# Shaping a nanobody interface against a DUF6883 protein

The target is a DUF6883 domain-containing protein from Desulfobacterales.

Target sequence: MTLGDIVDEIFIDPRKLTHYALNLNSLHGKHKAIVFQKVFNYNQNNHNHLLKQLQNKALKSETFFHSKDKYGSRYTVDIDIEGINKQKGTVRTGWIITKNSNQARLATIYVLKEKK

Starting nanobody, numbered sequentially along the chain: QVQLVESGGGLVQAGGSLRLSCAASGYTGFIHAYGWFRQAPGKEREGVAAMIVGIGYTLYADSVKGRFTISRDKGKNTVYLQMDSLKPEDTATYYCAAEGWGRGDYDEYQWGQGTQVTVSS

The predicted pose of the binder on its target:
């Protein structure tokens, strides 16, 4: 089952990348940003390369149910990502689908694995 | 929800060691990073150490590299901070933090109550 079997579209607020996951100056997101830079050479300035891969791959990727509560259903999608210098690894993404929505919204993103 | 409880703080002489513990209770399946922060009187809270769940990377502030070690016991949902070669400058309230996929479409942080570490000269 893919994320595309559950929703027709995704939404990724670019600020999830630029202000948090790739922001080395964020008090709370700095550790994610360090790992993204170390593994893939992604940062705030080249985030569009990561964003395009997420947009192209998320709906086609296998999804796993994570949880459901009053805020919606949550699914994880582990996506194979290629870094700026062809580094390979897996990024875990978390998606929420609120009630009556046919859109999954990116909630969380972080590096899961390096591939060597 | 996750609750975090720190323990192990106390008074120690310079050059000594302490081991802080942070017990996580509740549902921890959403947590993807643990960290230790500290705040000395009159100073801003600063990050000390972090551990990324899964990939296993550890990160340290420059001021504690080589002296402090973050570790985790998955079976007990407990995170540790081993603090060796302590200096008076390490005197602070130490806080455990967990970052996880919370409610809505944002990660959330959960904080412990803090434990005091005092290093005498």
């Amino acid at each position: 089952m893919t994320l595309g079997d559950i929703v027709d579209e995704i939404f990724i607020d670019p600020r999830k990348l630029t202000h948090y996951a790739l922001n080395l100056n964020s008090l709370h997101g700095k550790h994610k940003a360090i790992v993204f830079q170390k593994v893939f050479n992604y940062n705030q300035n080249n985030h569009n390369h990561l964003l395009k891969q997420l947009q192209n791959k998320a709906l086609k990727s296998e999804t796993f149910f994570h949880s459901k509560d009053k805020y919606g259903s949550r699914y994880t999608v582990d996506i194979d990502i290629e870094g700026i210098n062809k580094q390979k690894g897996t990024v875990r993404t978390g998606w929420i689908i609120t009630k009556n929505s046919n859109q999954a919204r990116l909630a969380t993103i972080y590096v899961l694995k390096e591939k060597k | 929800q996750v609750q975090l409880v720190e323990s192990g703080g106390g008074l120690v002489q310079a050059g000594g060691s302490l081991r802080l513990s942070c017990a996580a209770s509740g549902y921890t399946g959403f947590i993807h990073a643990y960290g230790w922060f500290r705040q000395a009187p009159g100073k801003e809270r600063e990050g000390v150490a972090a551990m990324i769940v899964g990939i296993g990377y550890t990160l340290y502030a420059d001021s504690v590299k080589g002296r402090f070690t973050i570790s985790r016991d998955k079976g007990k949902n407990t995170v540790y901070l081993q603090m060796d070669s302590l200096k008076p400058e390490d005197t602070a309230t130490y806080y455990c933090a967990a970052e996880g996929w919370g409610r809505g479409d944002y990660d959330e942080y959960q904080w412990g109550q803090g434990t005091q570490v005092t290093v005498s000269s």

Every structure and every effect on binding described here comes from computation, with no experiment behind it.

## Loop contacts with the target's helices and strands

Trial 1 takes the starting nanobody as its template and edits Leu59 to Ile, Gly104 to Phe and Asp105 to Phe. Leu59 rests on target His31 and Ile34, Gly104 grazes target Arg74, Ile96 and Ala107, and Asp105 makes a backbone hydrogen bond to target Lys16 and a salt bridge with target Arg105. Predicted affinity is lower, and no reliable pose emerges. Two new rings may crowd this stretch of CDR3, although the three edits cannot be separated.

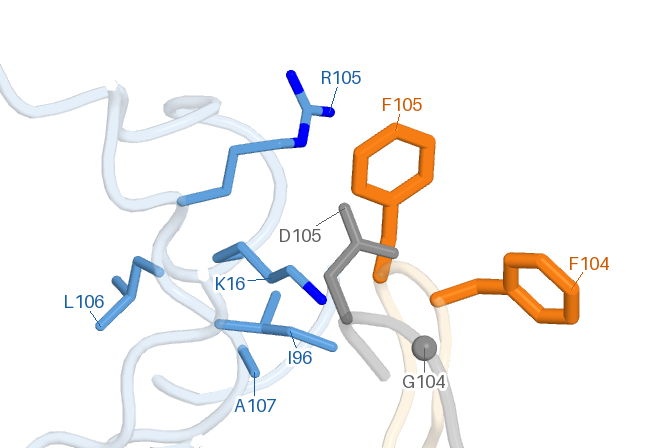
Asp105 to Phe and Gly104 to Phe, overlaid on the template's pose, with old side chains gray, new ones orange, and target Lys16, Ile96, Arg105 and Ala107 blue. Here and below, any dashes link polar atoms that lie close in one sampled model; the text goes by what most predictions agree on, which may be fewer bonds.

Trial 2 edits Phe30 to Gly, removing a CDR1 ring that lies against target His66 and Ser67. The modelled interaction gets weaker. The binder can no longer be placed with confidence, which suggests that side-chain bulk helps seat CDR1 on this strand.

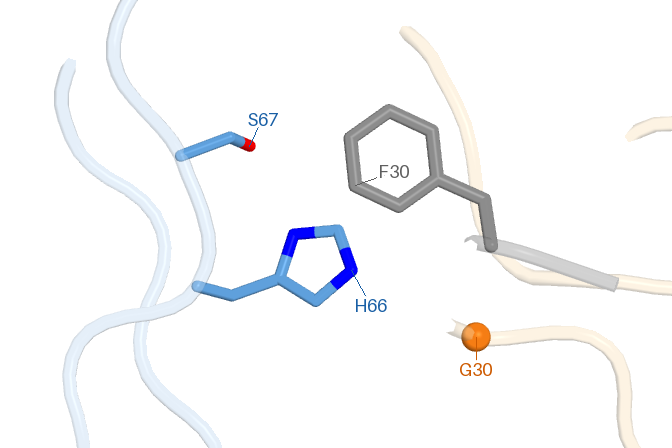
Phe30 to Gly beside target His66 and Ser67.

Trial 3 makes three CDR3 edits: Glu99 to Arg, Trp101 to Gly and Asp105 to Gln. Glu99 bonds with target Tyr20, His31 and Lys32, Trp101 lies across strand residues including target His66, Arg74 and Trp95, and Asp105 pairs with target Arg105. The variant ranks about level with the template and is not adopted. The pose shifts, with Arg99 meeting target Tyr110, Gly101 and Gln105 making backbone hydrogen bonds to target Arg92, and binder His32 bonding to the backbone of target Val111 and Leu112. These contacts may offset those lost, so the result says little about the tryptophan's value in the original pose.

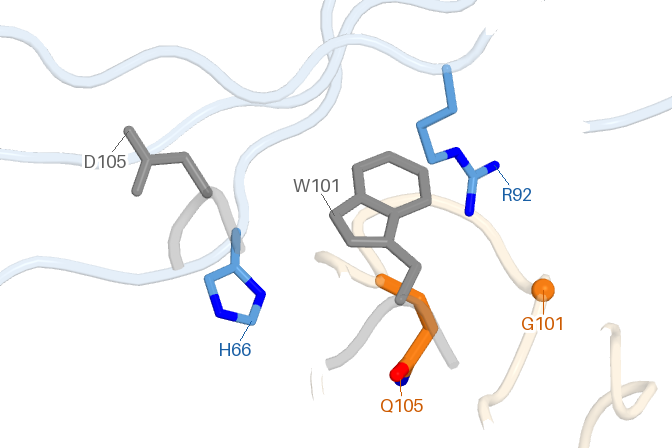
Trp101 to Gly and Asp105 to Gln near target His66 and Arg92, with the template overlaid on the variant's pose.

In trial 4 the edit is Ile52 to Ala, at a CDR2 position touching target His31. Predicted affinity hardly moves, and the template stays. Ala52 has no steady partner, but binder His32 and Ile55 now reach target Lys32 and Val35 respectively, perhaps in compensation.

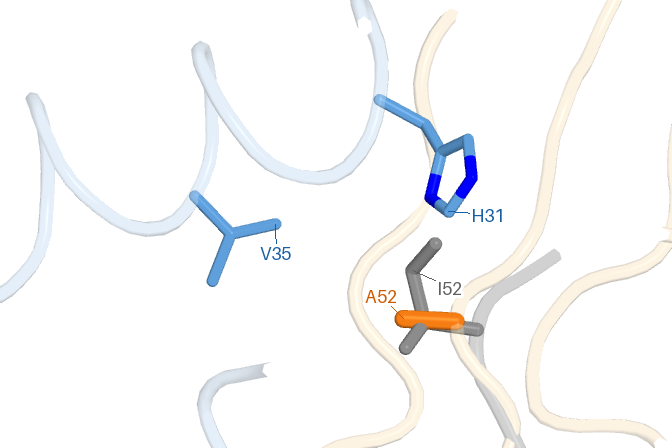
Ile52 to Ala near target His31 and Val35.

Trial 5 combines Phe30 to Tyr, Gly54 to Arg and Tyr109 to Phe, one in each CDR. Phe30 sits on target His66 and Ser67, Gly54 brushes target Leu112, and Tyr109 leans on target His28. The combination is expected to hurt. With no dependable pose, contacts cannot show which edit is responsible.

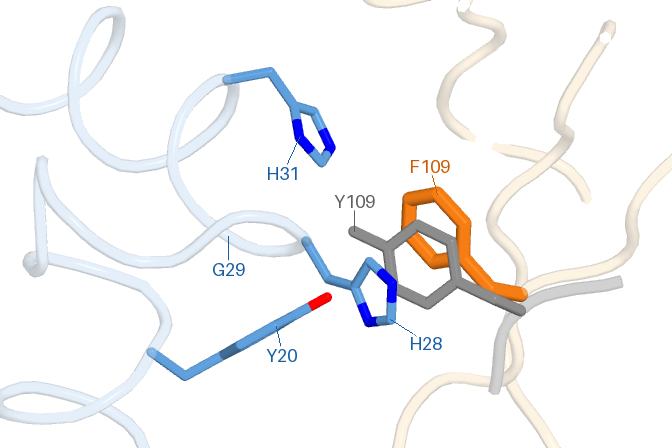
Tyr109 to Phe with target Tyr20, His28, Gly29 and His31.

## CDR1 and CDR2 around target His31, His66 and Leu112

Trial 6 edits Gly29 to Asp and Ala33 to Ile in CDR1, and Ile55 to Val in CDR2. Gly29 has no steady contact, Ala33 touches target His31, and Ile55 rests on target Leu112. The design ranks higher and becomes the template. Asp29 makes a backbone hydrogen bond to target Arg92, Ile33 stays on target His31, and Val55 meets target Val35 and Lys113 while bonding backbone to backbone with target Leu112. The shorter valine may let the two main chains approach, though the gain belongs to the edits as a group.

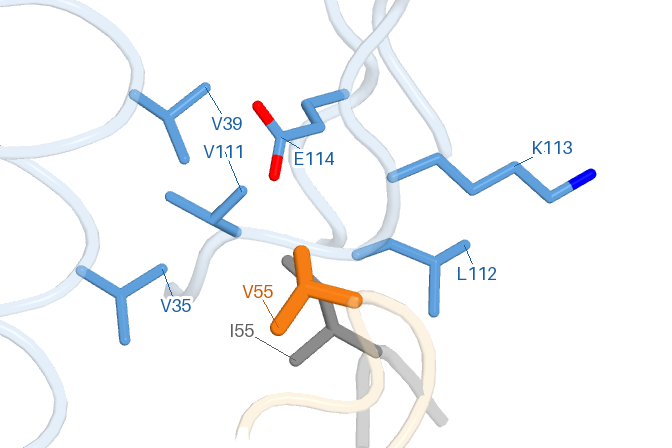
Ile55 to Val among target Val35, Leu112 and Lys113.

Trial 7 pairs Phe30 to Tyr with Ile52 to Ala. In this template Phe30 lies on target His66 and Thr76, and Ile52 on target Val35. The modelled interaction gets stronger, and both edits are carried forward. Tyr30 keeps the same partners and Ala52 only grazes its own, while binder Ala50, Leu59 and Tyr106 gain contact with target His31, Ile34 and Lys16 respectively. Less bulk may let CDR2 settle against the helix, but alanine alone is neutral in trial 4, so any benefit from it probably depends on Tyr30 or the edits of trial 6.

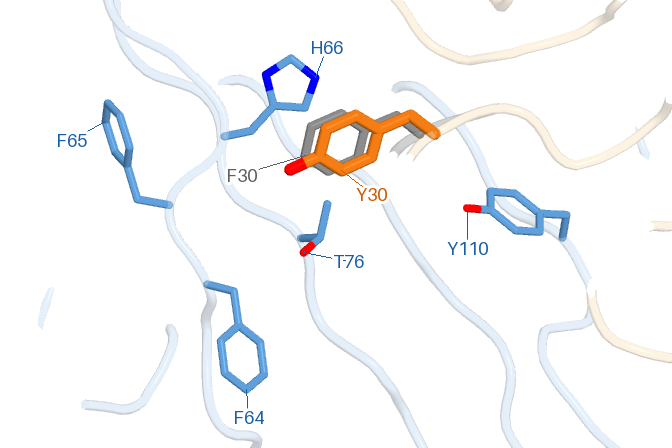
Phe30 to Tyr beside target His66 and Thr76.

Trial 8 reverses that pair, with Tyr30 to Phe and Ala52 to Ile, and adds Tyr106 to Phe in CDR3. The old residues touch target His66 and Thr76, Val35 (lightly) and Lys16, respectively. This variant ranks lower. Phe30 holds the same contacts and Ile52 regains target Val35, while Phe106 nearly loses target Lys16. Undoing trial 7 could account for the decline, leaving the role of the Tyr106 hydroxyl uncertain.

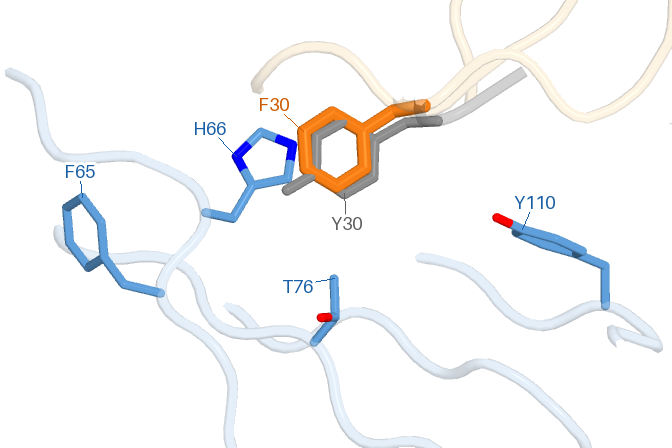
Tyr30 to Phe beside target His66 and Thr76.

Trial 9 edits Tyr30 to Phe, Val55 to Ile and Glu99 to Leu. Tyr30 covers target His66 and Thr76, Val55 touches target Lys113, and Glu99 hydrogen-bonds to target Tyr20. Predicted affinity is far lower. Phe30 and Ile55 add contacts with target Phe64 and Val35 respectively, but Leu99 only skims target His28, and binder Tyr57 loses its hydrogen bond to target Glu114. The extra hydrophobic contact apparently fails to repay the lost polar bonds.

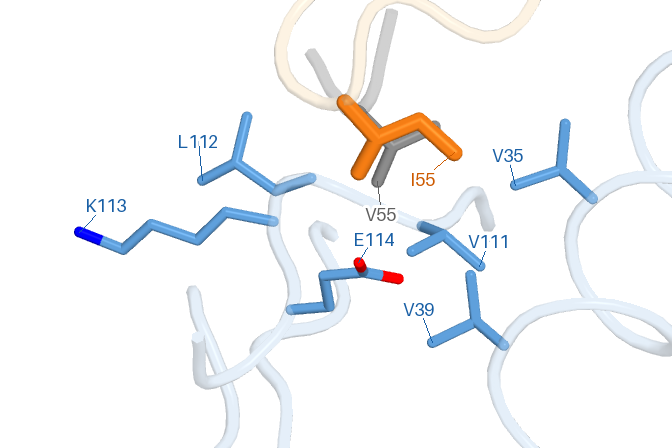
Val55 to Ile near target Val35, Lys113 and Glu114.

Trial 10 joins Ala50 to Asn, in CDR2 against target His31, with Tyr106 to Met, against target Lys16. The ranking is essentially unchanged, and neither edit is kept. Asn50 adds a hydrogen bond to target His31, Met106 makes only glancing contact with target Lys16 and Ala107, and binder Asp105 loses its salt bridge. The gain and losses plausibly cancel.

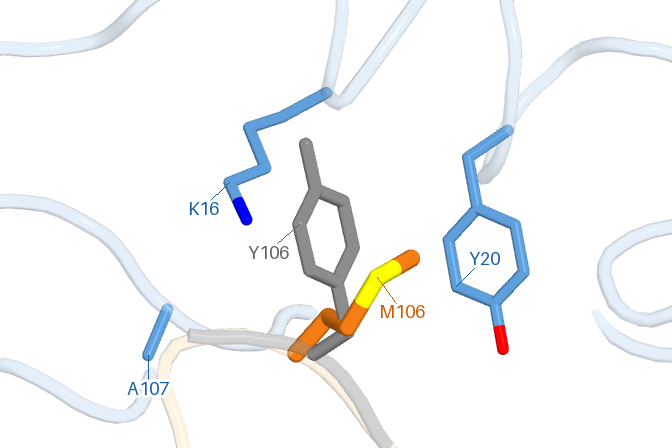
Tyr106 to Met with target Lys16, Tyr20 and Ala107.

Trial 11 edits Asp29 to Ala and Arg103 to Tyr. Asp29 by now only brushes target Arg92, while Arg103, in CDR3, lies along target Arg74 and makes a backbone hydrogen bond to it. The pair is expected neither to help nor to hurt, so the template stands. Ala29 loses contact, whereas Tyr103 preserves both interactions and also reaches target His66 and Ser67. The backbone bond needs no particular side chain, which may explain the tolerance.

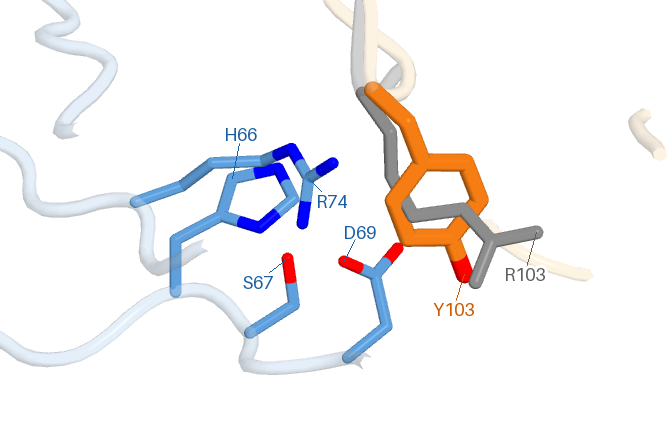
Arg103 to Tyr with target His66, Ser67, Asp69 and Arg74.

In trial 12, Tyr30 to Met replaces the ring on target His66 and Thr76, and Ala50 to Arg enlarges the residue on target His31. The modelled interaction is about as strong as before, and the template is retained. Met30 contacts target Thr76 and Arg92, and Arg50 remains on target His31. Position 30 therefore seems to need bulk more than aromaticity.

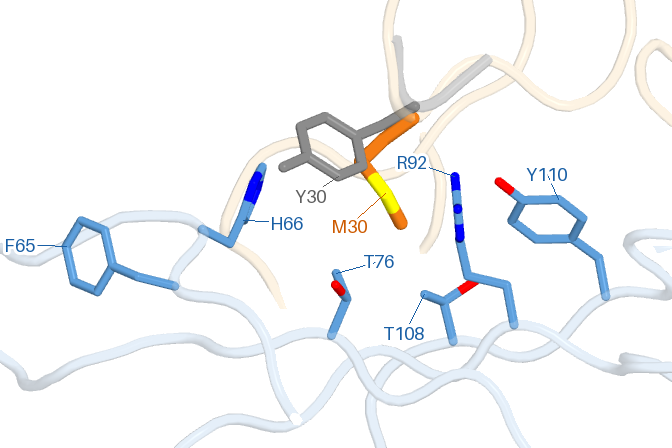
Tyr30 to Met near target His66, Thr76 and Arg92.

## CDR3 and the contacts that flank it

Trial 13 edits Gly100 to Tyr, at a CDR3 position with no steady target contact. Predicted affinity is higher, and this design becomes the template. Tyr100 has no steady partner either, so its own contacts do not explain the gain. Elsewhere, binder Arg103 acquires a salt bridge with target Asp69, and binder Tyr106 leaves target Lys16. Replacing a flexible glycine may restrict the loop to a more suitable shape.

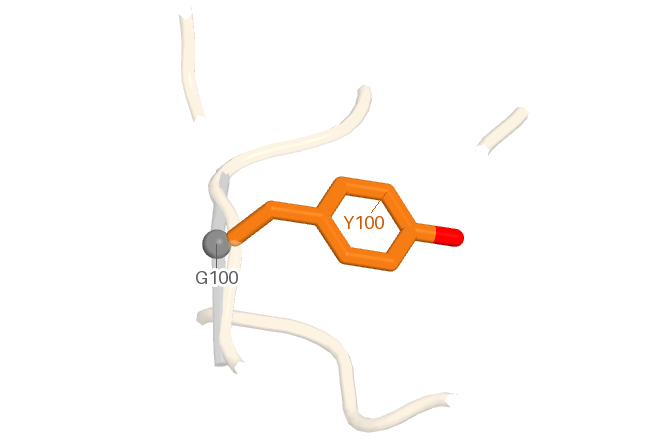
Gly100 to Tyr, with no target residue near enough to draw.

Trial 14 edits Glu99 to Tyr, Trp101 to Asn and Arg103 to Tyr. Glu99 now just grazes target His28, Gly29 and Lys32, Trp101 spreads across the target's strands, and Arg103 holds target Asp69 and Arg74. The variant ranks far lower and has no trustworthy pose. Losing the broad indole surface together with a salt bridge is a likely cause, although no edit is isolated.

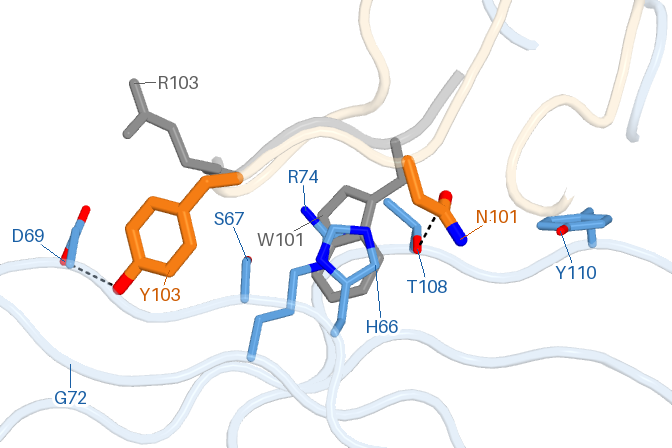
Trp101 to Asn and Arg103 to Tyr near target His66, Asp69, Arg74 and Thr108.

Trial 15 makes the single CDR1 edit His32 to Leu, where the histidine sits against target Lys32 and Tyr110. The modelled interaction gets much weaker. Leu32 keeps only the tyrosine contact, and the salt bridge from binder Arg103 to target Asp69 disappears. A flat, polar ring probably suits this charged and aromatic neighbourhood better than a branched hydrocarbon does.

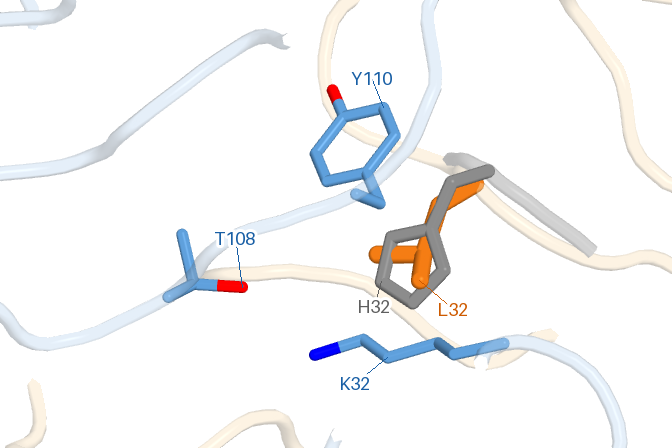
His32 to Leu with target Lys32, Thr108 and Tyr110.

Trial 16 combines Val55 to Gly with Gly104 to Pro. Val55 has its main-chain bond to target Leu112 and rests on target Lys113, while Gly104 lightly touches target Ile96 and Ala107. These edits are expected to hurt badly. In a shifted pose, Gly55 has no stable contact and Pro104 presses on target Tyr71 and Ile96. Either a loosened CDR2 or a proline-constrained CDR3 could displace the binder.

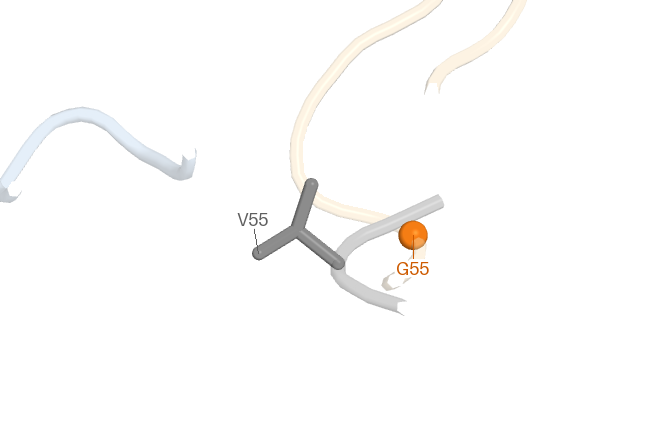
Val55 to Gly, with the template overlaid on the variant's pose and no target residue close enough to draw.

Trial 17 edits Val55 to Arg, Arg103 to Lys and Tyr106 to His. Val55 engages target Leu112 and Lys113, Arg103 holds target Asp69 and Arg74, and Tyr106 now lies on target Tyr20. Predicted affinity is much lower. Arg55 forms a salt bridge with target Glu114 but lacks the main-chain bond, Lys103 no longer pairs with target Asp69, and His106 only skims target Lys16 and Ala107. Binder Asp105 also loses its salt bridge, so the new charge pair seems too little compensation.

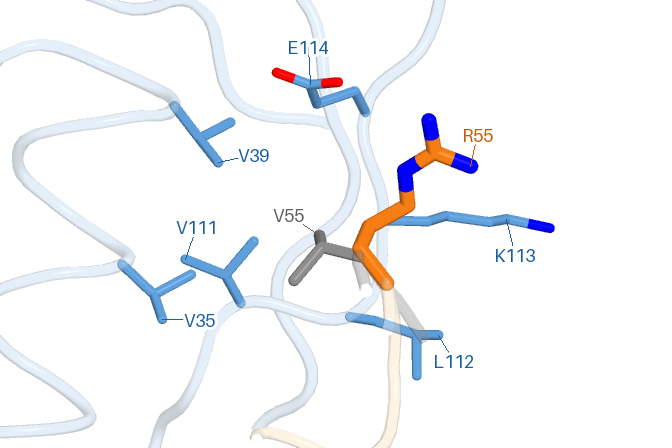
Val55 to Arg near target Leu112, Lys113 and Glu114.

Trial 18 edits Asp105 to Tyr, replacing the residue that makes a backbone bond to target Lys16 and a salt bridge with target Arg105. The variant ranks about the same and is set aside. Tyr105 keeps the backbone bond and lies against target Ile96 and Arg105, suggesting that packing can stand in for the charge pair.

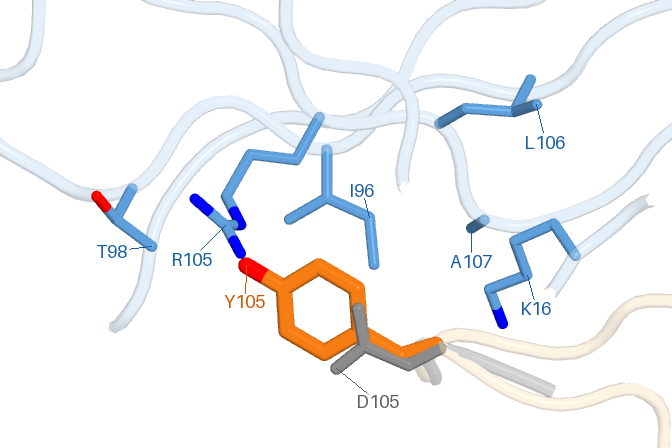
Asp105 to Tyr among target Lys16, Ile96 and Arg105.

Trial 19 edits Ala50 to Gly, removing a methyl group that touches target His31. Predicted affinity is little changed, and the template keeps alanine. Gly50 scarcely reaches the histidine, but binder Ile33 gains a contact and binder Glu99 a salt bridge with target Lys32, possibly making up the difference.

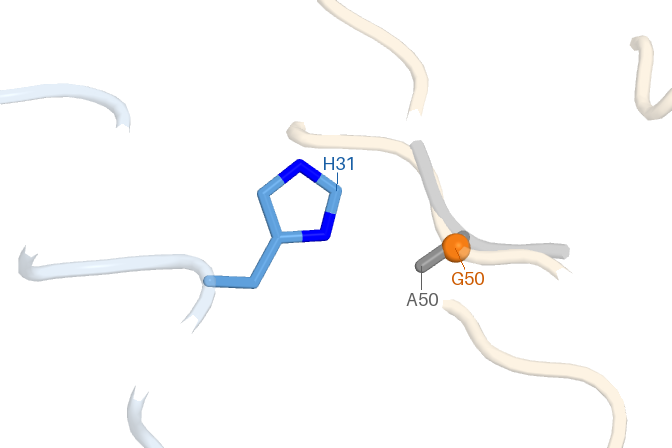
Ala50 to Gly beside target His31.

## The interface as a whole

The best design is that of trial 13, which carries Gly29 to Asp, Phe30 to Tyr, Ala33 to Ile, Ile52 to Ala, Ile55 to Val and Gly100 to Tyr. It ranks far higher than the starting nanobody, and its interface is predicted with confidence.

Final sequence: QVQLVESGGGLVQAGGSLRLSCAASGYTDYIHIYGWFRQAPGKEREGVAAMAVGVGYTLYADSVKGRFTISRDKGKNTVYLQMDSLKPEDTATYYCAAEYWGRGDYDEYQWGQGTQVTVSS

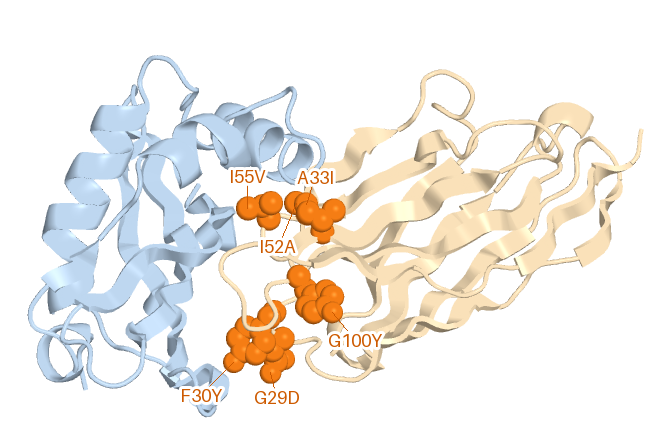
The final complex, with the target pale blue, the binder pale orange and side chains that differ from the start as orange spheres.

Against this target, the predictions favor a binder that engages with all three loops. In CDR1 they favor a bulky residue 30 near target His66 and Thr76, and histidine at 32 against target Lys32 and Tyr110. In CDR2 they favor compact Val55, bonded through its backbone to target Leu112, although that position is only ever edited alongside others. Nearby, binder Tyr57 rests on target Lys38 and Val39 and hydrogen-bonds to target Glu114, while binder Ile33 and Leu59 cover target His31 and Ile34.

In CDR3, the favored arrangement has tyrosine rather than glycine at 100, the broad ring of Trp101 across the strands, and Arg103 and Asp107 paired with target Asp69 and Lys32 respectively. Binder positions 50 and 105 tolerate quite different side chains. The clearest things to avoid are glycine at 30 and leucine at 32. Combined edits also argue, less directly, against replacing Val55 or Gly104, placing leucine or tyrosine at 99, and exchanging Trp101 for asparagine.